Interviewer: The target is a DUF4189 domain-containing protein from Saccharothrix, and the binder is a 64-residue minibinder.

Target sequence: MELVVGEGVGRIRTSGASGPNIFELTIASSGARIDASSLQCVDAEVAVCLVRGEVRGEVLGEVLVRRSGAWSRAQVPYLASGAYLALQDVNKDTVADVVAVQRACQAGADCSRWFAQVFSLTGGGGELGCTPVVRSAESLPGWPTVTPDPSDLRQCGA

Starting binder: NLKYIRFVHFYYKKGKLKIKKFDVLAPLGELEKLRKKYEKKVKELIKNDPKAKDKPIYTQYSVQ

Backbone model:
Amino acid sequence: MELVVGEGVGRIRTSGASGPNIFELTIASSGARIDASSLQCVDAEVAVCLVRGEVRGEVLGEVLVRRSGAWSRAQVPYLASGAYLALQDVNKDTVADVVAVQRACQAGADCSRWFAQVFSLTGGGGELGCTPVVRSAESLPGWPTVTPDPSDLRQCGA
Amino acid sequence: NLKYIRFVHFYYKKGKLKIKKFDVLAPLGELEKLRKKYEKKVKELIKNDPKAKDKPIYTQYSVQ
Repeated sequence: MELVVGEGVGRIRTSGASGPNIFELTIASSGARIDASSLQCVDAEVAVCLVRGEVRGEVLGEVLVRRSGAWSRAQVPYLASGAYLALQDVNKDTVADVVAVQRACQAGADCSRWFAQVFSLTGGGGELGCTPVVRSAESLPGWPTVTPDPSDLRQCGA
Repeated sequence: NLKYIRFVHFYYKKGKLKIKKFDVLAPLGELEKLRKKYEKKVKELIKNDPKAKDKPIYTQYSVQ
């Protein structure tokens, strides 16, 4: 897996049994800043790669999934308004999930609170749940990485 | 019971990924109605772009 970046244009080169494929990175056209640290991959039977980049204090991401030796684009893109987007196998099904830190707004104006929203990459990409809203990013599970346990998740908005 | 809901819509215009956000205070039971309403507004932004016709609109939302 190789990340190739130009001005406003990004590509990722994959390799596999059917030869290399090139995926155009759609988040680059939205102004996301992409560098060598933008790529995160989890290598497993179902391999997952996340490409993420910052734009105006938020993080955009898109996901590629390898199944049976073939790469395809998962549901993309993702936006993390709390500027943290990463892969973790939260529900322990051996397929990495997407962890997005979001800002929570009180009365529509006070956005000084935080929670993590977790999306599965299996079964059509549904939402697994959200952590409780906290007053500081440091109170998110597993800080300074955000690594929620399944028991931390509840229905988002509950 | 009213929740603060942020909708984030990803769409293509002239081959580039664009983002449109809507914030609303509404009951959680109105999520699907609001999603459809805001997606219609996004479709108006691209109604004159023939290359956008075959591209999906992706909607992400968060509830607080």

Where do they meet?

Designer: Every structure and outcome here is computed, not measured. The binder's three strands lie across the target, with Val8, Phe10 and Ile19 covering a largely hydrophobic patch formed by target Leu60, Pro77, Tyr78 and Leu79. Both ends of the binder sit near the target loop containing Ala104 and Cys105. Each mutant is compared with the best design so far, the reference.

Interviewer: Which way does predicted affinity move with D54N/Y61I?

Designer: Upward, and this becomes the reference. In the binder's third strand, Ile61 keeps the tyrosine's backbone hydrogen bond to target Gln117. Loop position 54 has no lasting contact before or after, so the contacts don't explain the gain.

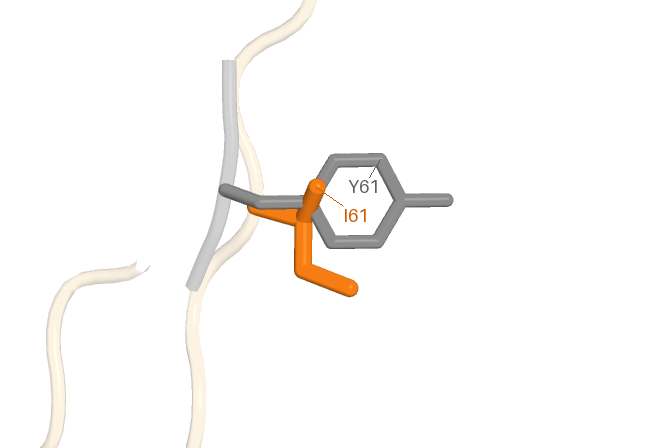
Y61I, with the old side chain gray and the new one orange; target residues, blue elsewhere, are too distant to draw. Dashes in these pictures mark polar contacts in a single prediction; the description keeps to bonds found in a majority of the models.

Interviewer: Is Y4W predicted to bind less well than the reference?

Designer: No, about as well, and the reference stands. Tyr4, in the binder's first strand, rests against target Cys105 and Gly108, while tryptophan meets Ala107 and Gly108, apparently an even trade.

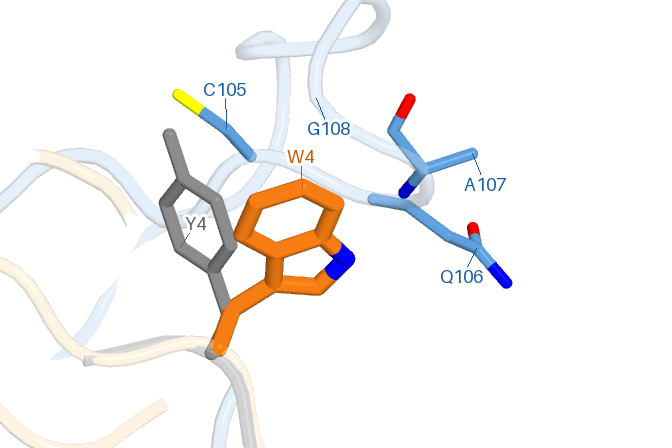
Y4W beside target Cys105, Gln106, Ala107 and Gly108.

Interviewer: Would K3Q/Y4F/Y12Q change predicted binding?

Designer: Essentially no, so it isn't kept. Binder Gln3 preserves the hydrogen bond to the backbone of target Gly157, and Phe4 still touches target Cys105, though not Gly108. Binder position 12 loses its packing with target Thr26, which suggests that contact is dispensable.

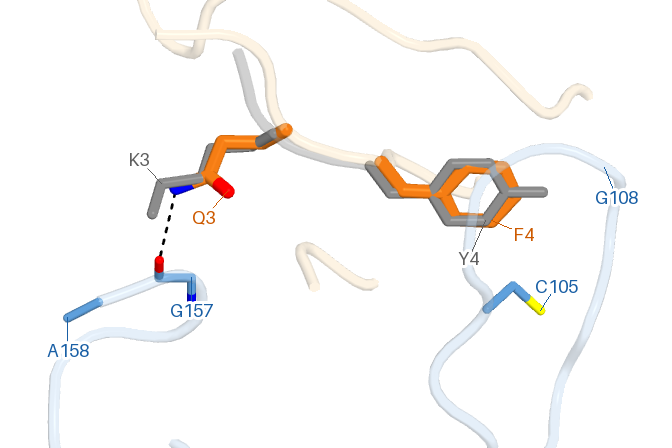
Y4F and K3Q with target Cys105, Gly108 and Gly157.

Interviewer: Is R6T/Q60M modelled as a tighter or looser binder?

Designer: Looser. Binder Met60 still packs against target Leu79 and Phe119 and adds Tyr78, but lacks the amide that hydrogen-bonds to Leu79's backbone. Binder Thr6 gives up arginine's faint contacts with target Glu58 and Ser81. Either loss could matter.

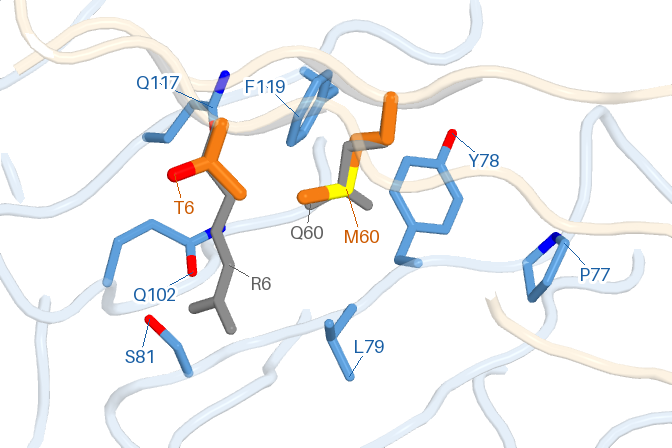
Q60M and R6T with target Tyr78, Leu79, Ser81 and Phe119.

Interviewer: Where does K3G/Y58E/S62I take computed affinity?

Designer: Far downward. Binder Gly3 and Ile62 lose hydrogen bonds to target Gly157 and Gln117, respectively. In the third strand, binder Tyr58 lies along target Gln75, Val76 and Pro77, whereas glutamate only grazes Val76. New packing by Ile62 and a salt bridge from binder Arg35 to target Glu127 evidently don't compensate.

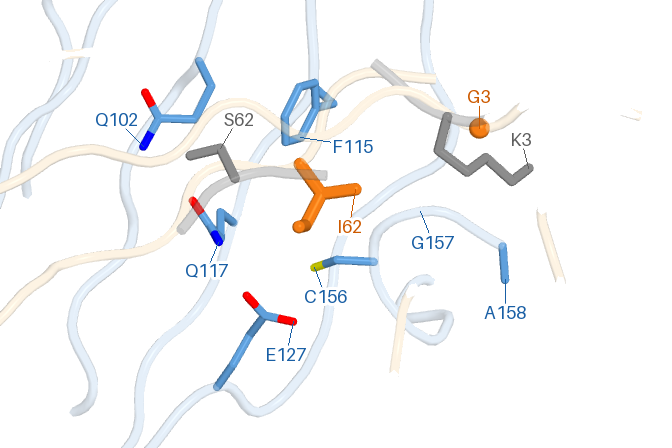
S62I and K3G with target Gln117, Cys156 and Gly157.

Interviewer: Does F10V/Q64F bind less well in the predictions?

Designer: Yes, far less well, and no reliable bound arrangement emerges. Valine may be too small to replace binder Phe10 on the hydrophobic patch. At the binder's last position, phenylalanine cannot reproduce glutamine's side-chain hydrogen bond to the backbone of target Cys105.

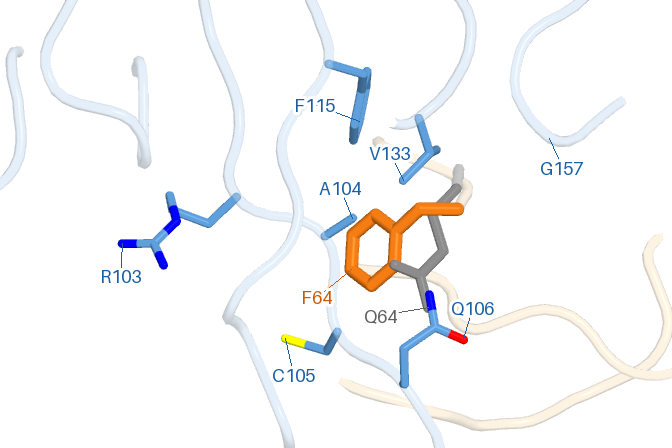
Q64F with target Ala104, Cys105 and Phe115.

Interviewer: Would Q64E be expected to bind any differently?

Designer: Yes, more strongly, making it the new reference. Binder Glu64 stays against target Ala104 and exchanges the Cys105 hydrogen bond for a salt bridge with target Arg113. The side chain hardly changes size, so charge pairing is the likely benefit.

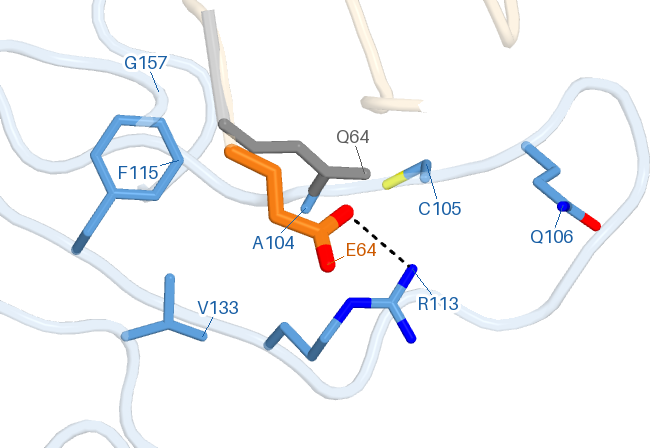
Q64E with target Ala104, Cys105 and Arg113.

Interviewer: Is L25A/Y58R predicted to be tighter or looser?

Designer: Much looser. In the binder's second strand, Ala25 loses leucine's light touch on target Gln106. Binder Arg58 meets target Val76 and Tyr78 instead of Gln75 and Val76, and binder Phe10 parts from target Leu60. The two replacements' effects can't be separated.

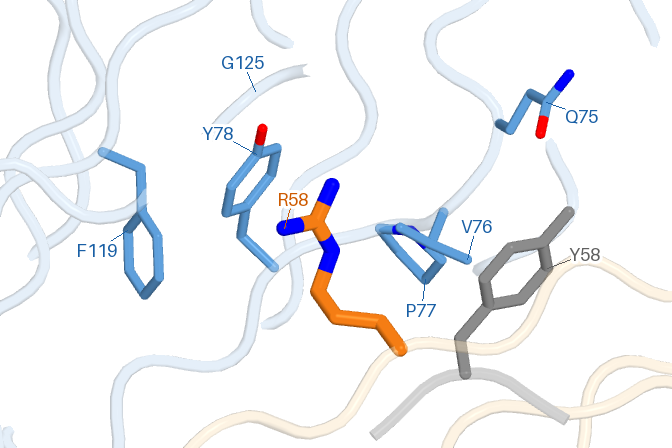
Y58R with target Gln75, Val76 and Tyr78.

Interviewer: Which direction does modelled affinity go with D23Y/E64Q?

Designer: Downward. Binder position 23 makes no persistent contact either way. Gln64 hydrogen-bonds to the backbone of target Arg103 and Cys105 but surrenders the Arg113 salt bridge, which probably outweighs the contacts gained here and elsewhere.

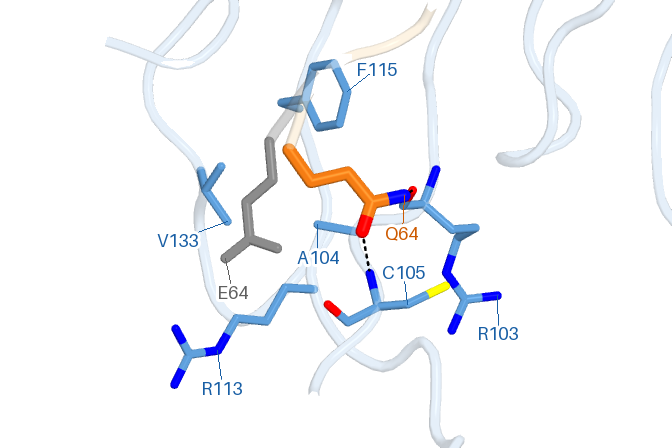
E64Q with target Arg103, Cys105 and Arg113.

Interviewer: With binder Glu64 in place, is Y4W predicted to bind less well?

Designer: Yes, less well. Binder Tyr4 now sits against target Ala104 and Cys105, while tryptophan lies along Cys105, Gln106 and Ala107. Leaving Ala104 may be the cost. The same replacement is neutral alongside binder Gln64, so its surroundings seem to matter.

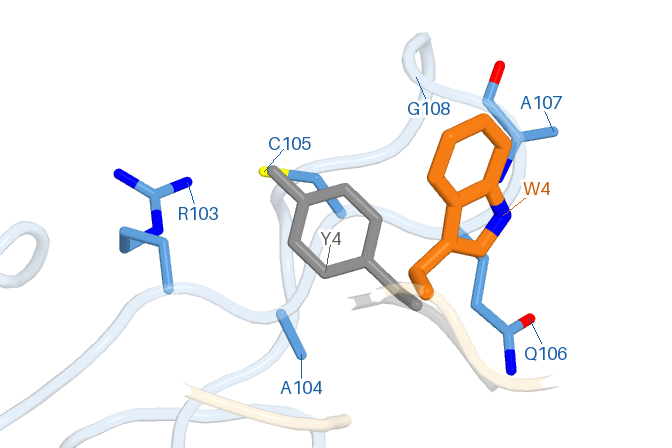
Y4W with target Ala104, Cys105, Gln106 and Ala107.

Interviewer: Would Y4E alter computed binding?

Designer: Yes, it becomes far weaker, with no trustworthy placement of the binder. Presumably a small, charged side chain cannot replace the aromatic surface that covers target Ala104 and Cys105.

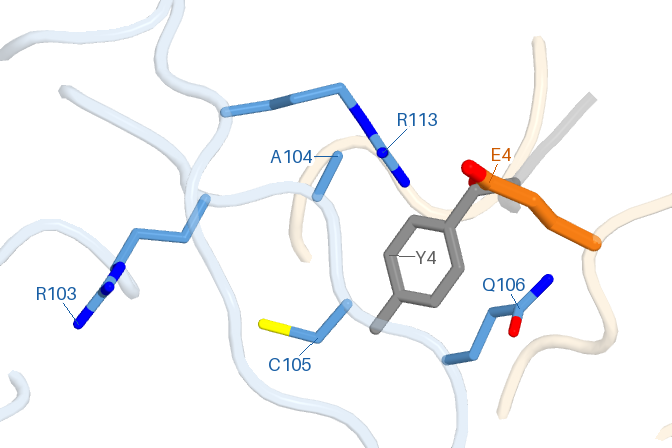
Y4E overlaid on the reference pose, with target Ala104, Cys105 and Arg113.

Interviewer: Against the reference, is R6Y/K16T/E64Q tighter or looser?

Designer: Far looser by prediction, and its position on the target is uncertain. It removes the charges behind two salt bridges, binder Arg6 to target Glu58 and binder Glu64 to target Arg113. That seems a likelier cause than changing binder Lys16, which only brushes target Ser29.

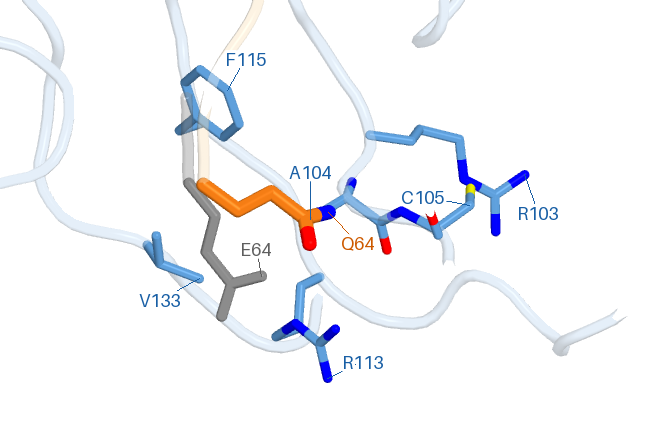
E64Q overlaid on the reference pose, with target Ala104 and Arg113.

Interviewer: How does predicted affinity move with F10W/D23Y/L25I?

Designer: Sharply downward, leaving no dependable complex to inspect. Tryptophan may be too bulky where binder Phe10 fits against target Leu60, Pro77 and Tyr78, though the two second-strand replacements could also contribute.

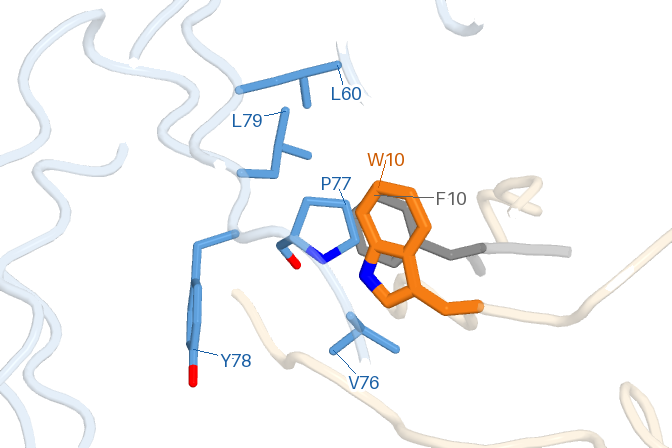
F10W with target Leu60, Pro77, Tyr78 and Leu79.

Interviewer: Is L25S expected to bind less well than the reference?

Designer: Yes, much less well. Binder Leu25 only skims target Gln106, yet with serine that contact goes and the binder shifts. Its Tyr58 leaves target Gln75 and Val76, and its Gln60 loses the bond to target Leu79, while new contacts form elsewhere. Leucine may help hold the binder's strands in shape.

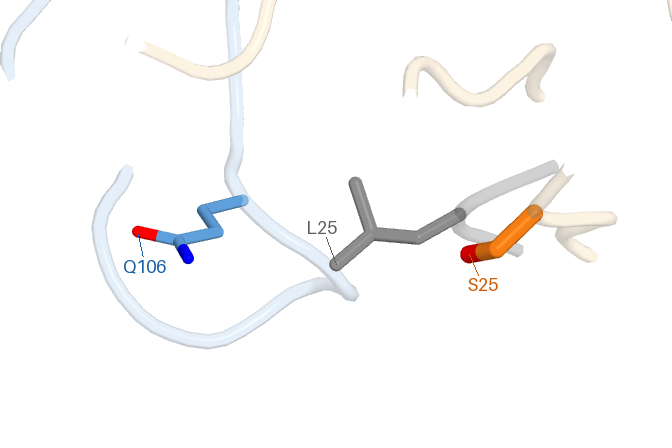
L25S beside target Gln106.

Interviewer: Would Y4W/K16Q/R35N make any difference to modelled binding?

Designer: Yes, it is stronger, and all three replacements enter the reference. Binder Trp4 keeps target Ala104 and Cys105, adds Phe115, and hydrogen-bonds to Cys105's backbone. Binder Gln16 settles against target Ser29, while helix position 35 has no regular contact either way. Binder Lys21 also gains packing with target Leu79, and Ser62 a hydrogen bond to target Gln117. Since Y4W alone does worse, one or both companions appear to matter, perhaps by letting the ring seat differently.

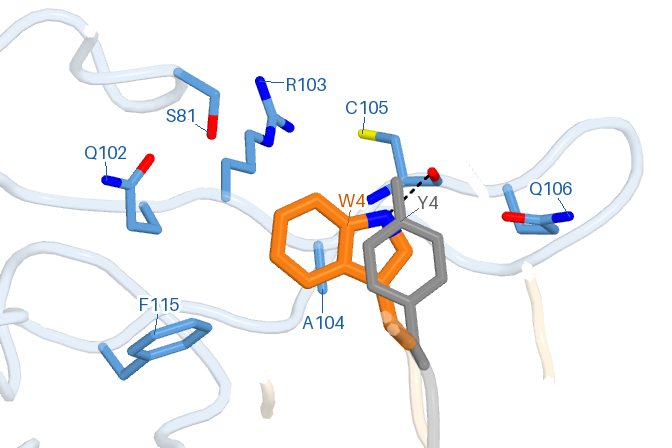
Y4W with target Ala104, Cys105 and Phe115.

Interviewer: Is Y58R/E64I computed to be tighter or looser?

Designer: Much looser. Binder Ile64 touches target Ala104 and Cys105 but loses the Arg113 salt bridge and a backbone hydrogen bond to Arg154. Binder Arg58 trades target Gln75 for Tyr78 and a bond to Pro77's backbone. Binder Trp4 also leaves target Ala104 and Phe115, so several losses may add up.

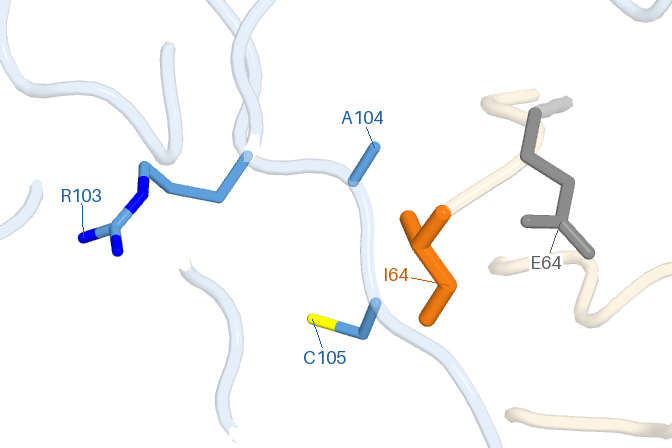
E64I, with the reference binder overlaid on the new pose, near target Arg103, Ala104 and Cys105.

Interviewer: Which way does L25I send predicted affinity?

Designer: Downward. Both side chains contact target Gln106, but binder Lys21 loses its packing with target Leu79, while binder Glu64 gains target Val133. Isoleucine branches nearer the backbone and may reposition the strand, though the contacts give no clear explanation.

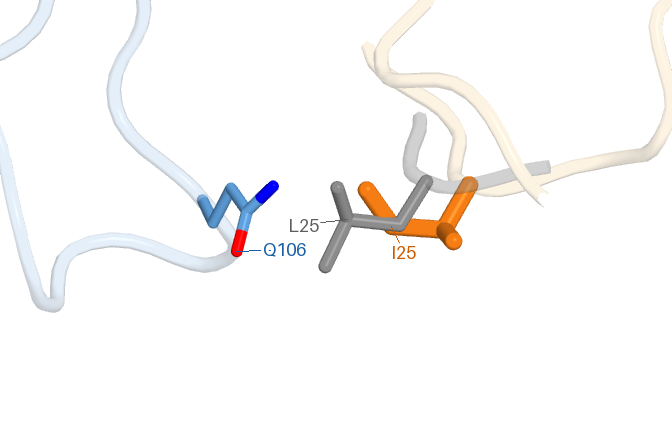
L25I beside target Gln106.

Interviewer: Does E64L bind less well in the predictions?

Designer: Yes, far less well. Leucine rests on target Ala104, without the links to Arg113 and Arg154. Binder Trp4 again leaves target Ala104 and Phe115, and binder Arg6 loses its salt bridge to target Glu58. The glutamate seems to anchor more than its own contacts.

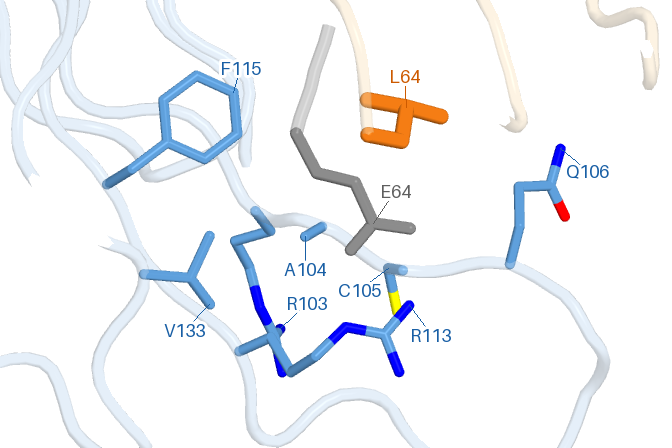
E64L with target Ala104, Arg113 and Phe115.

Interviewer: Would R6P/L25I/A52S be expected to bind differently?

Designer: Yes, far more weakly, with no convincing bound orientation. Proline removes the charge that pairs with target Glu58 and may distort the binder's first strand. L25I is already unfavorable alone, while the binder's loop residue Ala52 has no stable contact to lose.

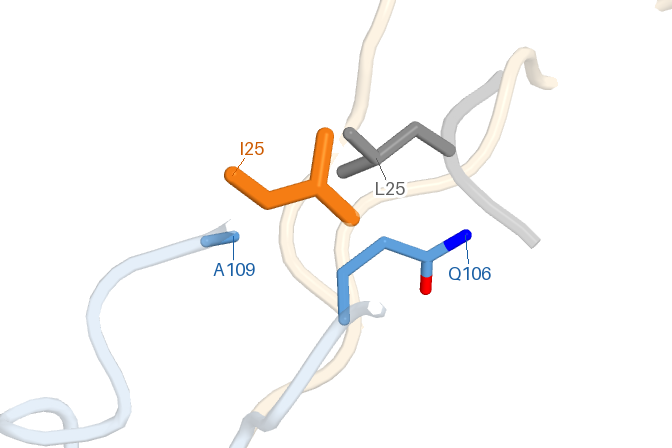
L25I overlaid on the reference pose, with target Gln106 and Ala109.

Interviewer: Which design comes out best overall?

Designer: The one carrying Y4W/K16Q/R35N/D54N/Y61I/Q64E, which is predicted to bind far better than the start, with a confidently modelled interface.

Its sequence: NLKWIRFVHFYYKKGQLKIKKFDVLAPLGELEKLNKKYEKKVKELIKNDPKAKNKPIYTQISVE

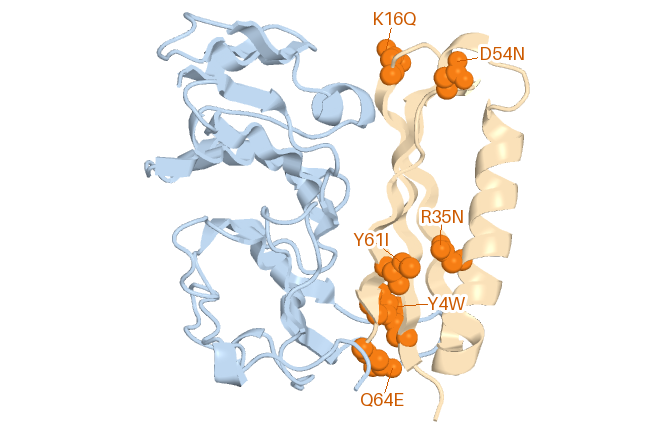
The final complex, with the target pale blue, the binder pale orange and the side chains changed from the start as orange spheres.

Interviewer: So what does this target want from a binder?

Designer: Most clearly, the predictions favor glutamate at binder position 64, facing target Arg113. They also favor leucine at binder position 25, despite its modest contact, and an aromatic ring at 4 against target Ala104 and Cys105, with tryptophan coming out ahead only alongside K16Q/R35N.

Other preferences are less certain because they rest on combined replacements. They point to keeping binder Phe10 on the hydrophobic patch, Tyr58 against target Gln75 and Val76, Arg6 opposite target Glu58, and the hydrogen-bonding Gln60 and Ser62 facing target Leu79 and Gln117.

On the binder, the predictions argue against neutral or hydrophobic residues at 64, glutamate at 4, and serine or even isoleucine at 25. More tentatively, they discourage resizing Phe10, putting a charge at 58 or removing the one at 6.